Designing a minibinder against DprA

The binder covered a largely hydrophobic surface of the DNA-processing protein DprA, from unclassified Gammaproteobacteria: an exposed strand edge, the helix beside it and a smaller helical patch nearby. All structures and binding outcomes described here came from computation, and none was measured.

Target sequence: MEPTETLATLRLLISGIVTNARLGRLLVGRQLRVADLPSVSHQSLLDSGFSRAGATEIQRIAAGQCAERLSNAAVEIFAATLDEGAKPITLADPAYPVLLKQIYDPTALLFVKGRVELLGEFCVAMVGSRKASTRAKRFTRWLAAELAGQGLTVVSGRERSGQGR

Starting binder: EDEDFDISFSEFDAEDWSNKKGRKRERDFKISKKMSEEELKKFLKKLLEAVFELKEESENGRTAVIISIEDTDDGEILLKMRFLQQ

Backbone model:
Amino acid sequence: MEPTETLATLRLLISGIVTNARLGRLLVGRQLRVADLPSVSHQSLLDSGFSRAGATEIQRIAAGQCAERLSNAAVEIFAATLDEGAKPITLADPAYPVLLKQIYDPTALLFVKGRVELLGEFCVAMVGSRKASTRAKRFTRWLAAELAGQGLTVVSGRERSGQGR
Amino acid sequence: EDEDFDISFSEFDAEDWSNKKGRKRERDFKISKKMSEEELKKFLKKLLEAVFELKEESENGRTAVIISIEDTDDGEILLKMRFLQQ
Repeated sequence: MEPTETLATLRLLISGIVTNARLGRLLVGRQLRVADLPSVSHQSLLDSGFSRAGATEIQRIAAGQCAERLSNAAVEIFAATLDEGAKPITLADPAYPVLLKQIYDPTALLFVKGRVELLGEFCVAMVGSRKASTRAKRFTRWLAAELAGQGLTVVSGRERSGQGR
Repeated sequence: EDEDFDISFSEFDAEDWSNKKGRKRERDFKISKKMSEEELKKFLKKLLEAVFELKEESENGRTAVIISIEDTDDGEILLKMRFLQQ
């Protein structure tokens, strides 16, 4: 999928208005892309459980009607992700594994390390909380690196600000 | 500076036929602060063996292993492993 969908997704996640899992459930459940969000009815977002203010802000951010620093942060994280050898994959990307769309909390954005072409065959998905302890985050990074070093395709739904060890 | 880790295992595949029908198999690992570097290597070896065993079982279909890492109430880490197969 084009960087436009990815950058819009990153803007939403960086803003904190919606979690990766909640955005994923919305997009999968309604068969939408982030690019579609400005065009859906406000009421449909309310029916999906968003507050009135939240639904409005989600639509604005998806349309790019947001602070310039938010758009810049999305670009920086996108570039940093690529520099670390990972690829961001949105739900709109044909490479997004169908099986992962069917789990209880599919995420809107995956960060893939390893051979992206193998995603449809076998992958290891790492799931954790944004509010996880420093210890849990370090353990997750360590484990992801070890798994990738064994030739496994590793995906995660958590954005990485520090690519520690 | 990670502390030592202690691993405890539990598996939720007692009804393996039913899990295979749902294509779900679960294993839990508890990671203690006190796990030594050597114990961590043993843990990684066991985890990799489990992952590759599941990968080989999936040769004929799409498969994902979901690894969730959670903080426990007592300040340790719980690793839950779930196997999904189409």

The binder had 86 residues, so every residue numbered higher belongs to the target. The binder's third strand paired with the target's edge through backbone hydrogen bonds from E121 to V127. Its helix lay across target F122, L152 and the helical face from F139 to Q150, while its fourth strand reached F139 and L99. Each variant was built on the current lead, initially the starting design, and compared with it.

Variant 1. With F to L at position 43 and V to Y at position 51, predicted affinity decreased. Both sat in the binder's helix. L43 still met target F139, and Y51 added V124 to its contacts with F122 and L152. However, the binder shifted, gaining some contacts and losing others, including F52 against target Q150. The tyrosine may have been too bulky, though neither edit was tested alone.

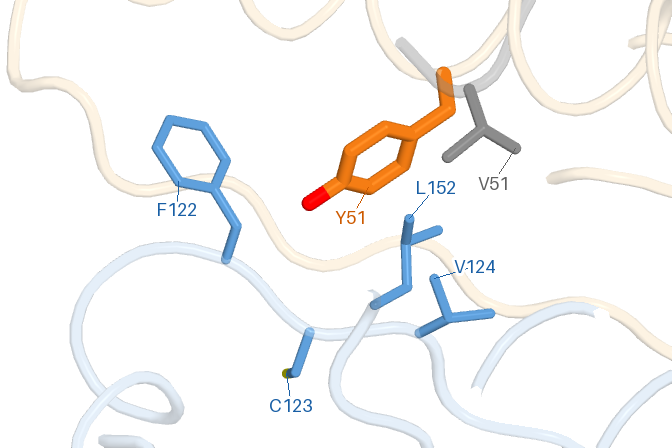
V to Y at position 51 beside target F122, V124 and L152, with the old side chain gray, the new one orange and target residues blue. The close-ups each come from a single predicted structure, whose polar contacts are dashed; the text counts only contacts that most of the models share.

Variant 2. T to S at position 63 and I to L at position 67 increased predicted affinity. Both residues, in the pairing strand, kept their backbone hydrogen bonds. S63 gave up side-chain contact with target F122, and L67 stayed against V124 but lost M126 in this model. The contacts did not explain the gain. This became the current lead.

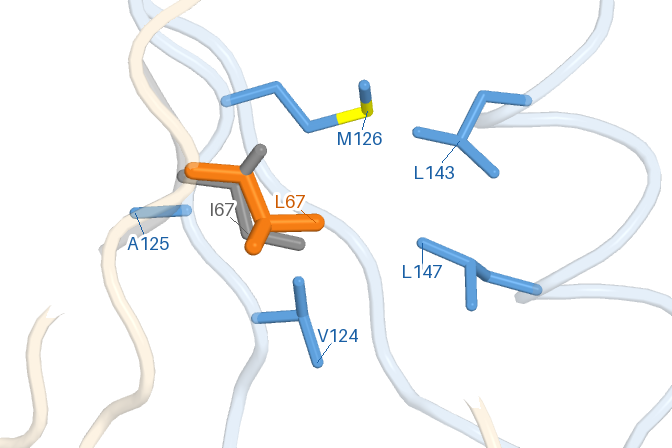
I to L at position 67 among target V124, M126, L143 and L147.

Variant 3. Four edits, L to R at position 54, S to P at position 58, L to M at position 79 and F to Y at position 83, left predicted affinity about the same. Positions 54, 58 and 83 had only grazed target F122, so probably had little to lose. M79, in the fourth strand, loosened against F139, and the binder shifted. The edits were not kept.

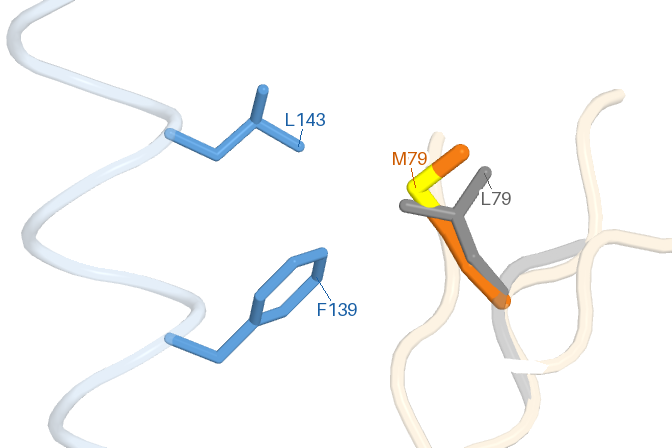
L to M at position 79 near target F139 and L143.

Variant 4. Combining I to K at position 7, L to M at position 44, L to R at position 79 and Q to M at position 85 lowered predicted affinity sharply. Positions 7 and 85 had little contact, and M44 touched more of the target helix. R79 put a charge against target F139, and binder F43 lost that ring. Burying a charge is costly, which made the arginine a plausible culprit.

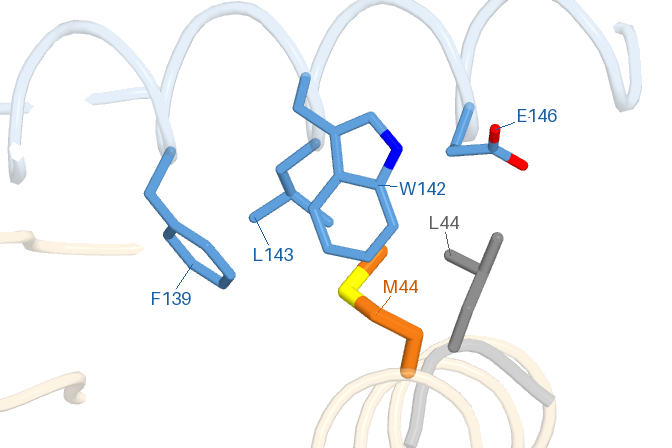
L to M at position 44 facing target F139, W142, L143 and E146.

Variant 5. Predicted affinity after L to V at position 47 and I to S at position 69 was lower. The shorter V47, in the helix, hardly reached target L143. S69 kept its strand pairing and formed a hydrogen bond to T140, but lost isoleucine's nonpolar contact with F139 and T140. The new bond apparently could not repay the lost hydrophobic bulk.

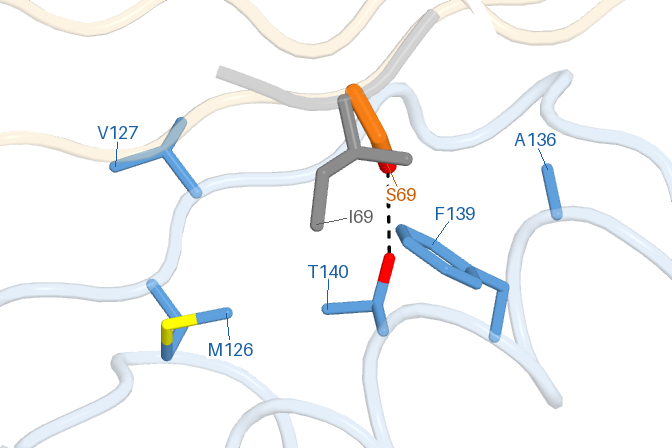
I to S at position 69 near target V127, F139 and T140.

Variant 6. Together, I to L at position 7, F to Q at position 43, V to R at position 65 and L to M at position 67 were expected to hurt badly. The model could not place the binder reliably, so the new contacts were unknown. F43 and V65 had covered target F139 and F122, and polar replacements probably suited those rings poorly.

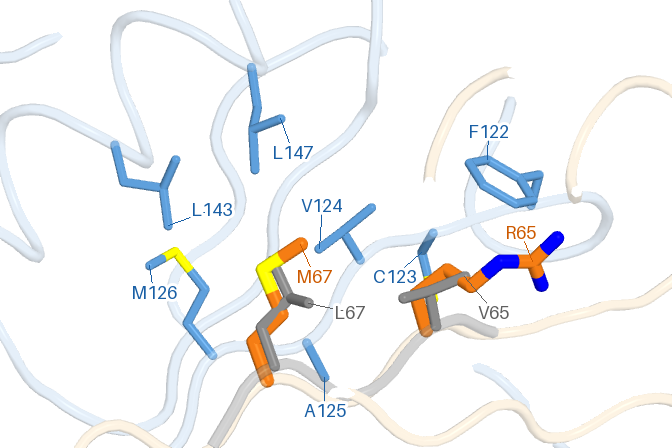
L to M at position 67 and V to R at position 65, with target F122, V124 and M126.

Variant 7. R to N at position 62 and I to R at position 66 made no clear difference to predicted affinity. N62, in the loop before the pairing strand, gained backbone hydrogen bonds with target G120 and E121, and R66 settled against V127. Such bonds replace bonds to water, so they may have brought little net benefit. Neither edit was kept.

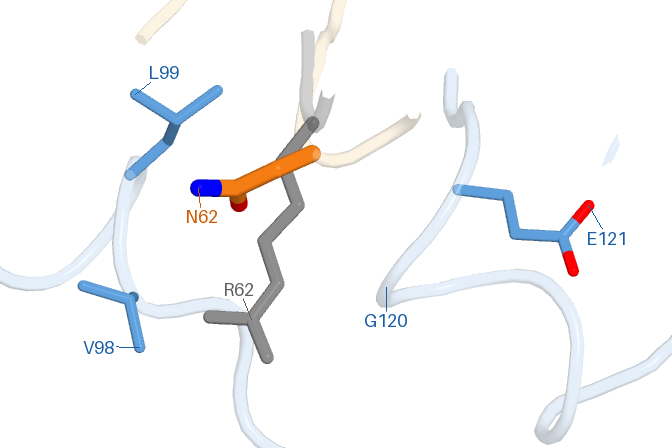
R to N at position 62 near target L99, G120 and E121.

Variant 8. For I to Y at position 7 with L to M at position 48, predicted affinity was essentially unchanged. Loop position 7 still made no lasting contact. M48 reached past target Q150 to L147 and L152, but extra coverage at this end of the target helix seemed to matter little. The current lead stayed.

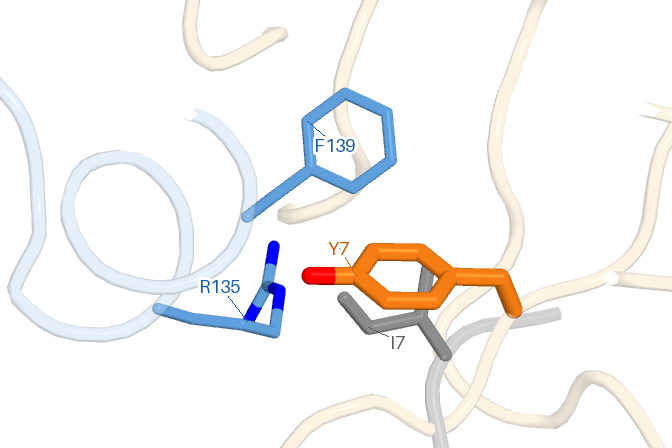
I to Y at position 7, with target R135 and F139.

Variant 9. The edits L to I at position 40, F to M at position 43, L to E at position 48 and R to W at position 62 decreased predicted affinity. W62 nestled against target L99 and L100 and formed a hydrogen bond to the L119 backbone, while E48 remained on Q150. But the binder shifted, I40 left W142, and both M43 and I69 left F139. Uncovering those aromatic rings probably outweighed the tryptophan's gains.

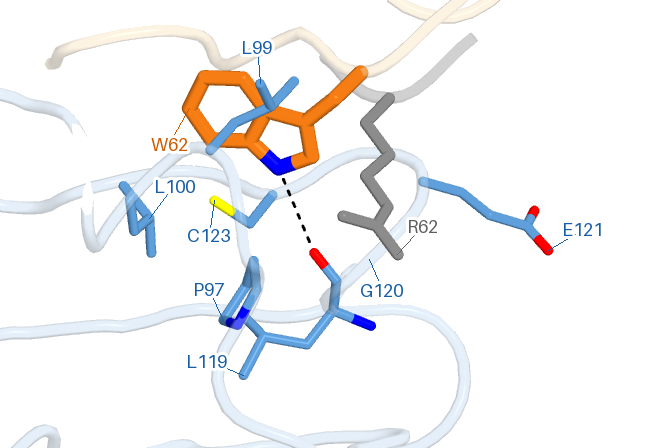
R to W at position 62 beside target L99, L100, L119 and E121.

Variant 10. K to R at position 45, L to A at position 48, R to P at position 62 and S to E at position 68 were expected to help. R45 stayed clear of the target, A48 let go of Q150, and binder L44 lost W142. Meanwhile E68 lay more closely against target V127, and binder F5 gained F139. P62 made only light contact but may have stiffened the loop entering the pairing strand. No single edit could be credited, and all four entered the current lead.

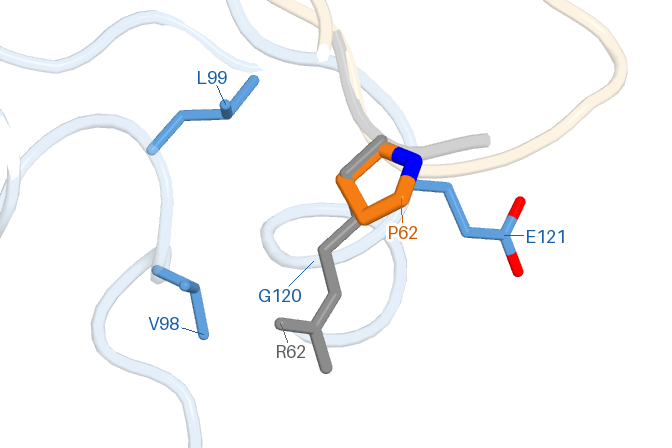
R to P at position 62 near target L99, G120 and E121.

Variant 11. After F to L at position 5 and E to D at position 76, predicted affinity held roughly steady. D76 brushed target R135, as the glutamate had. L5 lost the phenylalanine's contacts with R135, R138 and F139, suggesting that this loop was dispensable for covering them. The edits were set aside.

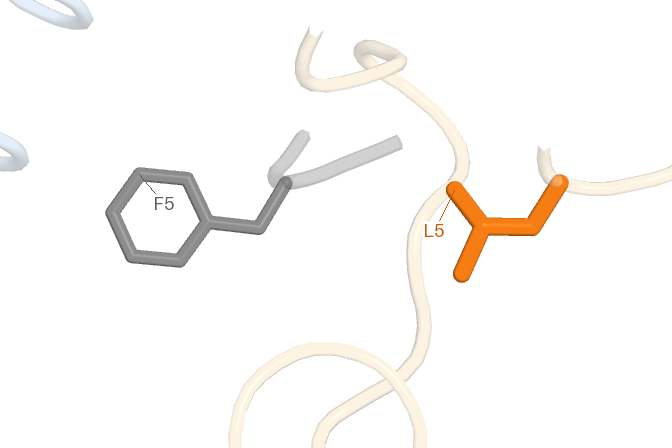
F to L at position 5, with the old binder laid onto the new pose and no target residue close enough to draw.

Variant 12. K to N at position 55 with F to M at position 83 gave a large decrease in predicted affinity. N55, in the helix, still touched target F122, while M83 lost a faint contact with it. These small changes did not explain the drop. Lysine's long chain may cover an aromatic ring better, and asparagine favors helices less, but neither edit was isolated.

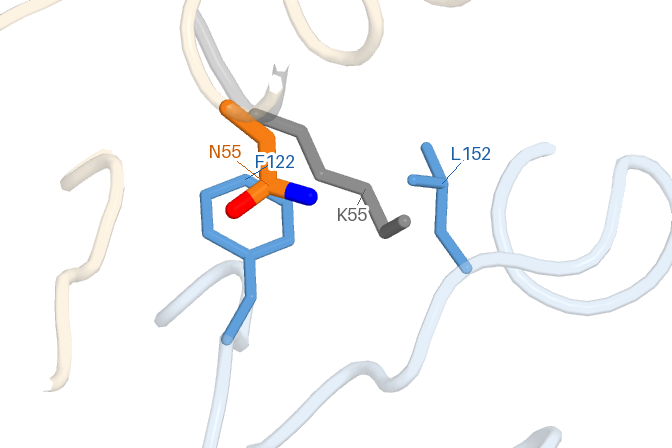
K to N at position 55 beside target F122 and L152.

Variant 13. With V to R at position 51, K to L at position 55, L to R at position 67 and L to F at position 79, predicted affinity was far lower. No trustworthy bound arrangement emerged. V51 had rested on target F122 and L152, and L67 on V124 and M126, so the arginines likely brought charge and bulk into a nonpolar core.

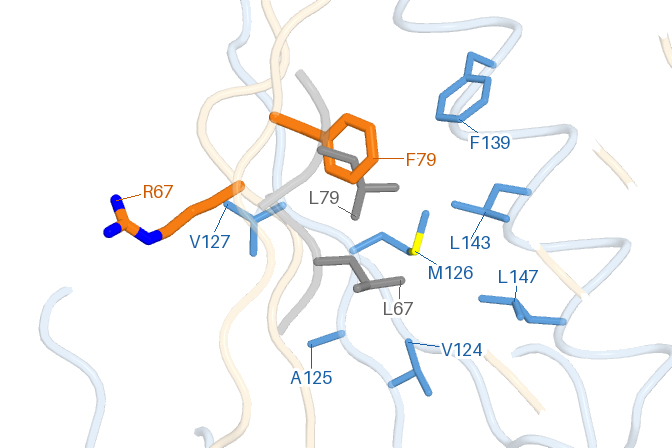
L to R at position 67 and L to F at position 79, laid onto the earlier design's pose near target V124, M126 and F139.

Variant 14. Changing L to M at position 47, G to L at position 75, I to R at position 77 and Q to L at position 86 decreased predicted affinity greatly. M47 kept target L143, L75 lost a light touch on R135, and L86 gained L99. R77, in the fourth strand, lost F139 and only skimmed R135 and A136. Binder L79 also left F139, and D71 lost a contact with S133. An arginine near target R135 may have added repulsion to the lost packing.

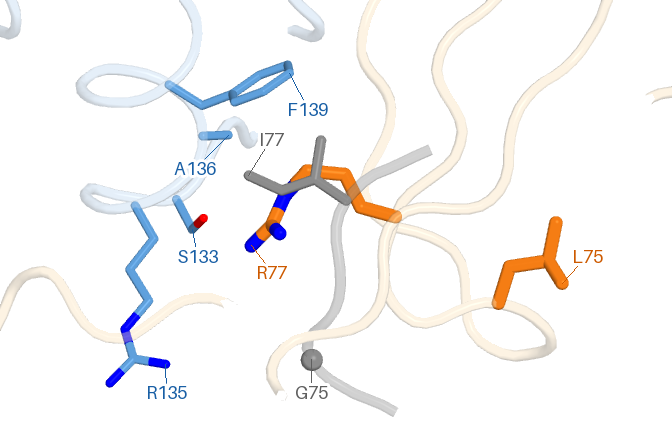
I to R at position 77 and G to L at position 75, with target S133, R135, A136 and F139.

Variant 15. K to R at position 33 and L to Y at position 67 were expected to hurt. Loop position 33 still just grazed target R135. Y67 kept its strand pairing and extended to L143 and L147, but binder F5 and F43 lost F139, and L44 lost E146. The larger ring may have wedged the binder's helix out of place.

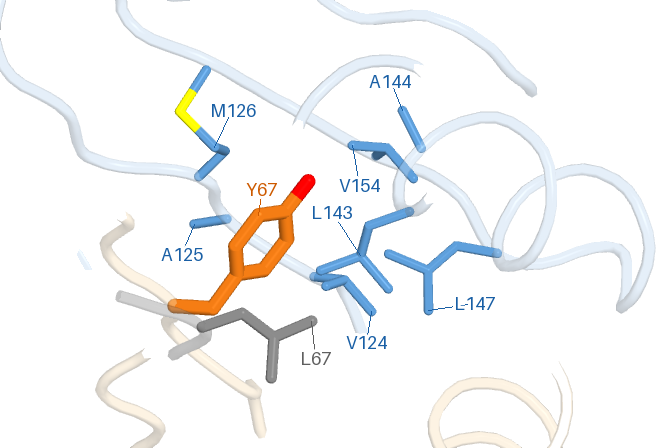
L to Y at position 67 among target V124, M126, L143 and L147.

Variant 16. Predicted affinity with E to I at position 3, F to L at position 5, L to A at position 44 and A to G at position 64 was lower. Positions 3 and 5 lost contact. A44 traded target E146 for F139, W142 and L143, and binder E37 gained a salt bridge with R138. However, G64 loosened from C123, and S63 lost its backbone bonds to E121 and C123. Flexible glycine may have frayed the strand pairing.

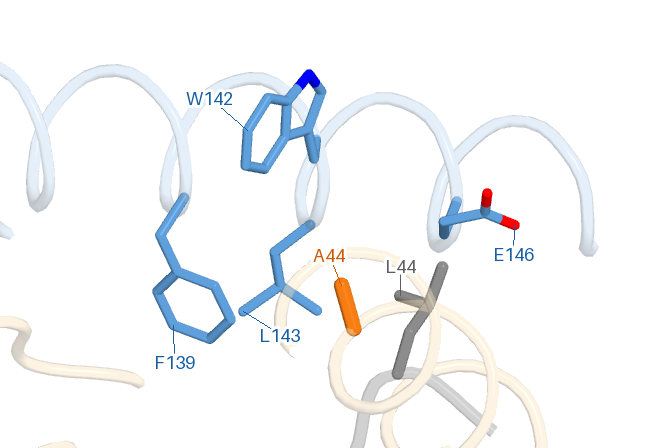
L to A at position 44, with the old binder laid onto the new pose near target F139, W142, L143 and E146.

Variant 17. S to P at position 63, I to V at position 66, L to M at position 79 and L to E at position 84 produced a steep decrease in predicted affinity. Proline has no backbone NH to donate, and P63 lost the pairing with target E121 and C123. E84 swapped L99 for I103, placing a charge on a nonpolar patch. V66 remained in light contact, and M79 loosened from F139, as variant 3 had tolerated. Positions 63 and 84 were the likelier causes.

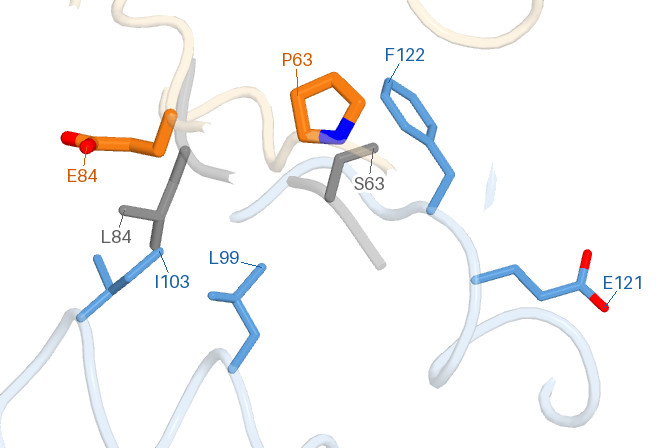
S to P at position 63 and L to E at position 84, with target L99, I103, E121 and F122.

The best design was variant 10, with higher predicted affinity than the start and a confidently modelled interface. It carried the two edits of variant 2 and its own four.

Final binder: EDEDFDISFSEFDAEDWSNKKGRKRERDFKISKKMSEEELKKFLRKLAEAVFELKEESENGPSAVILEIEDTDDGEILLKMRFLQQ

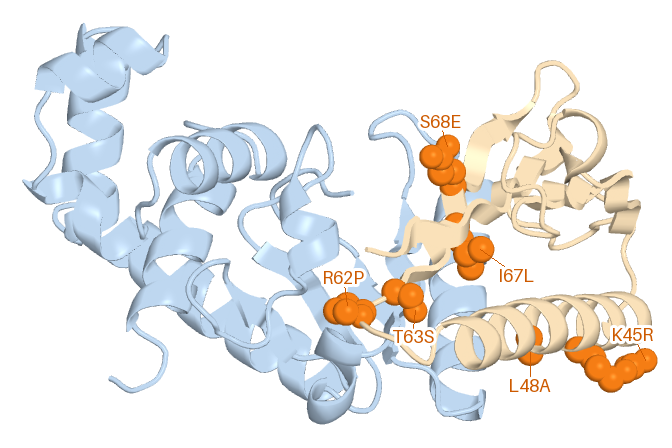
The final complex, with the target pale blue, the binder pale orange and side chains that differ from the start as orange spheres.

The predictions favored an unbroken binder strand from position 63 to 69, paired with target E121 to V127. Its inward-facing side chains were best kept nonpolar and moderate in size: V65 against F122, L67 against V124 and M126, and I69 against F139 and T140. Around it, the favored designs covered target F139 with F43, I77 and L79, L143 with L47, W142 with L40, F122 with V51 and K55, and L99 with L84. Binder D71 supplied hydrogen bonds to S133. Positions 48, 62 and 68 had more room for change, with alanine, proline and glutamate in the best combination.

Because edits came in groups, individual preferences remain inferences. The predictions argued against charges at positions 51, 65, 67, 77, 79 and 84, tyrosine at 51 or 67, smaller side chains at 47 and 69, replacing F43 or K55, and proline or glycine within the pairing strand. They favored preserving the strand pairing and the fit around F122 and F139 over adding contacts elsewhere.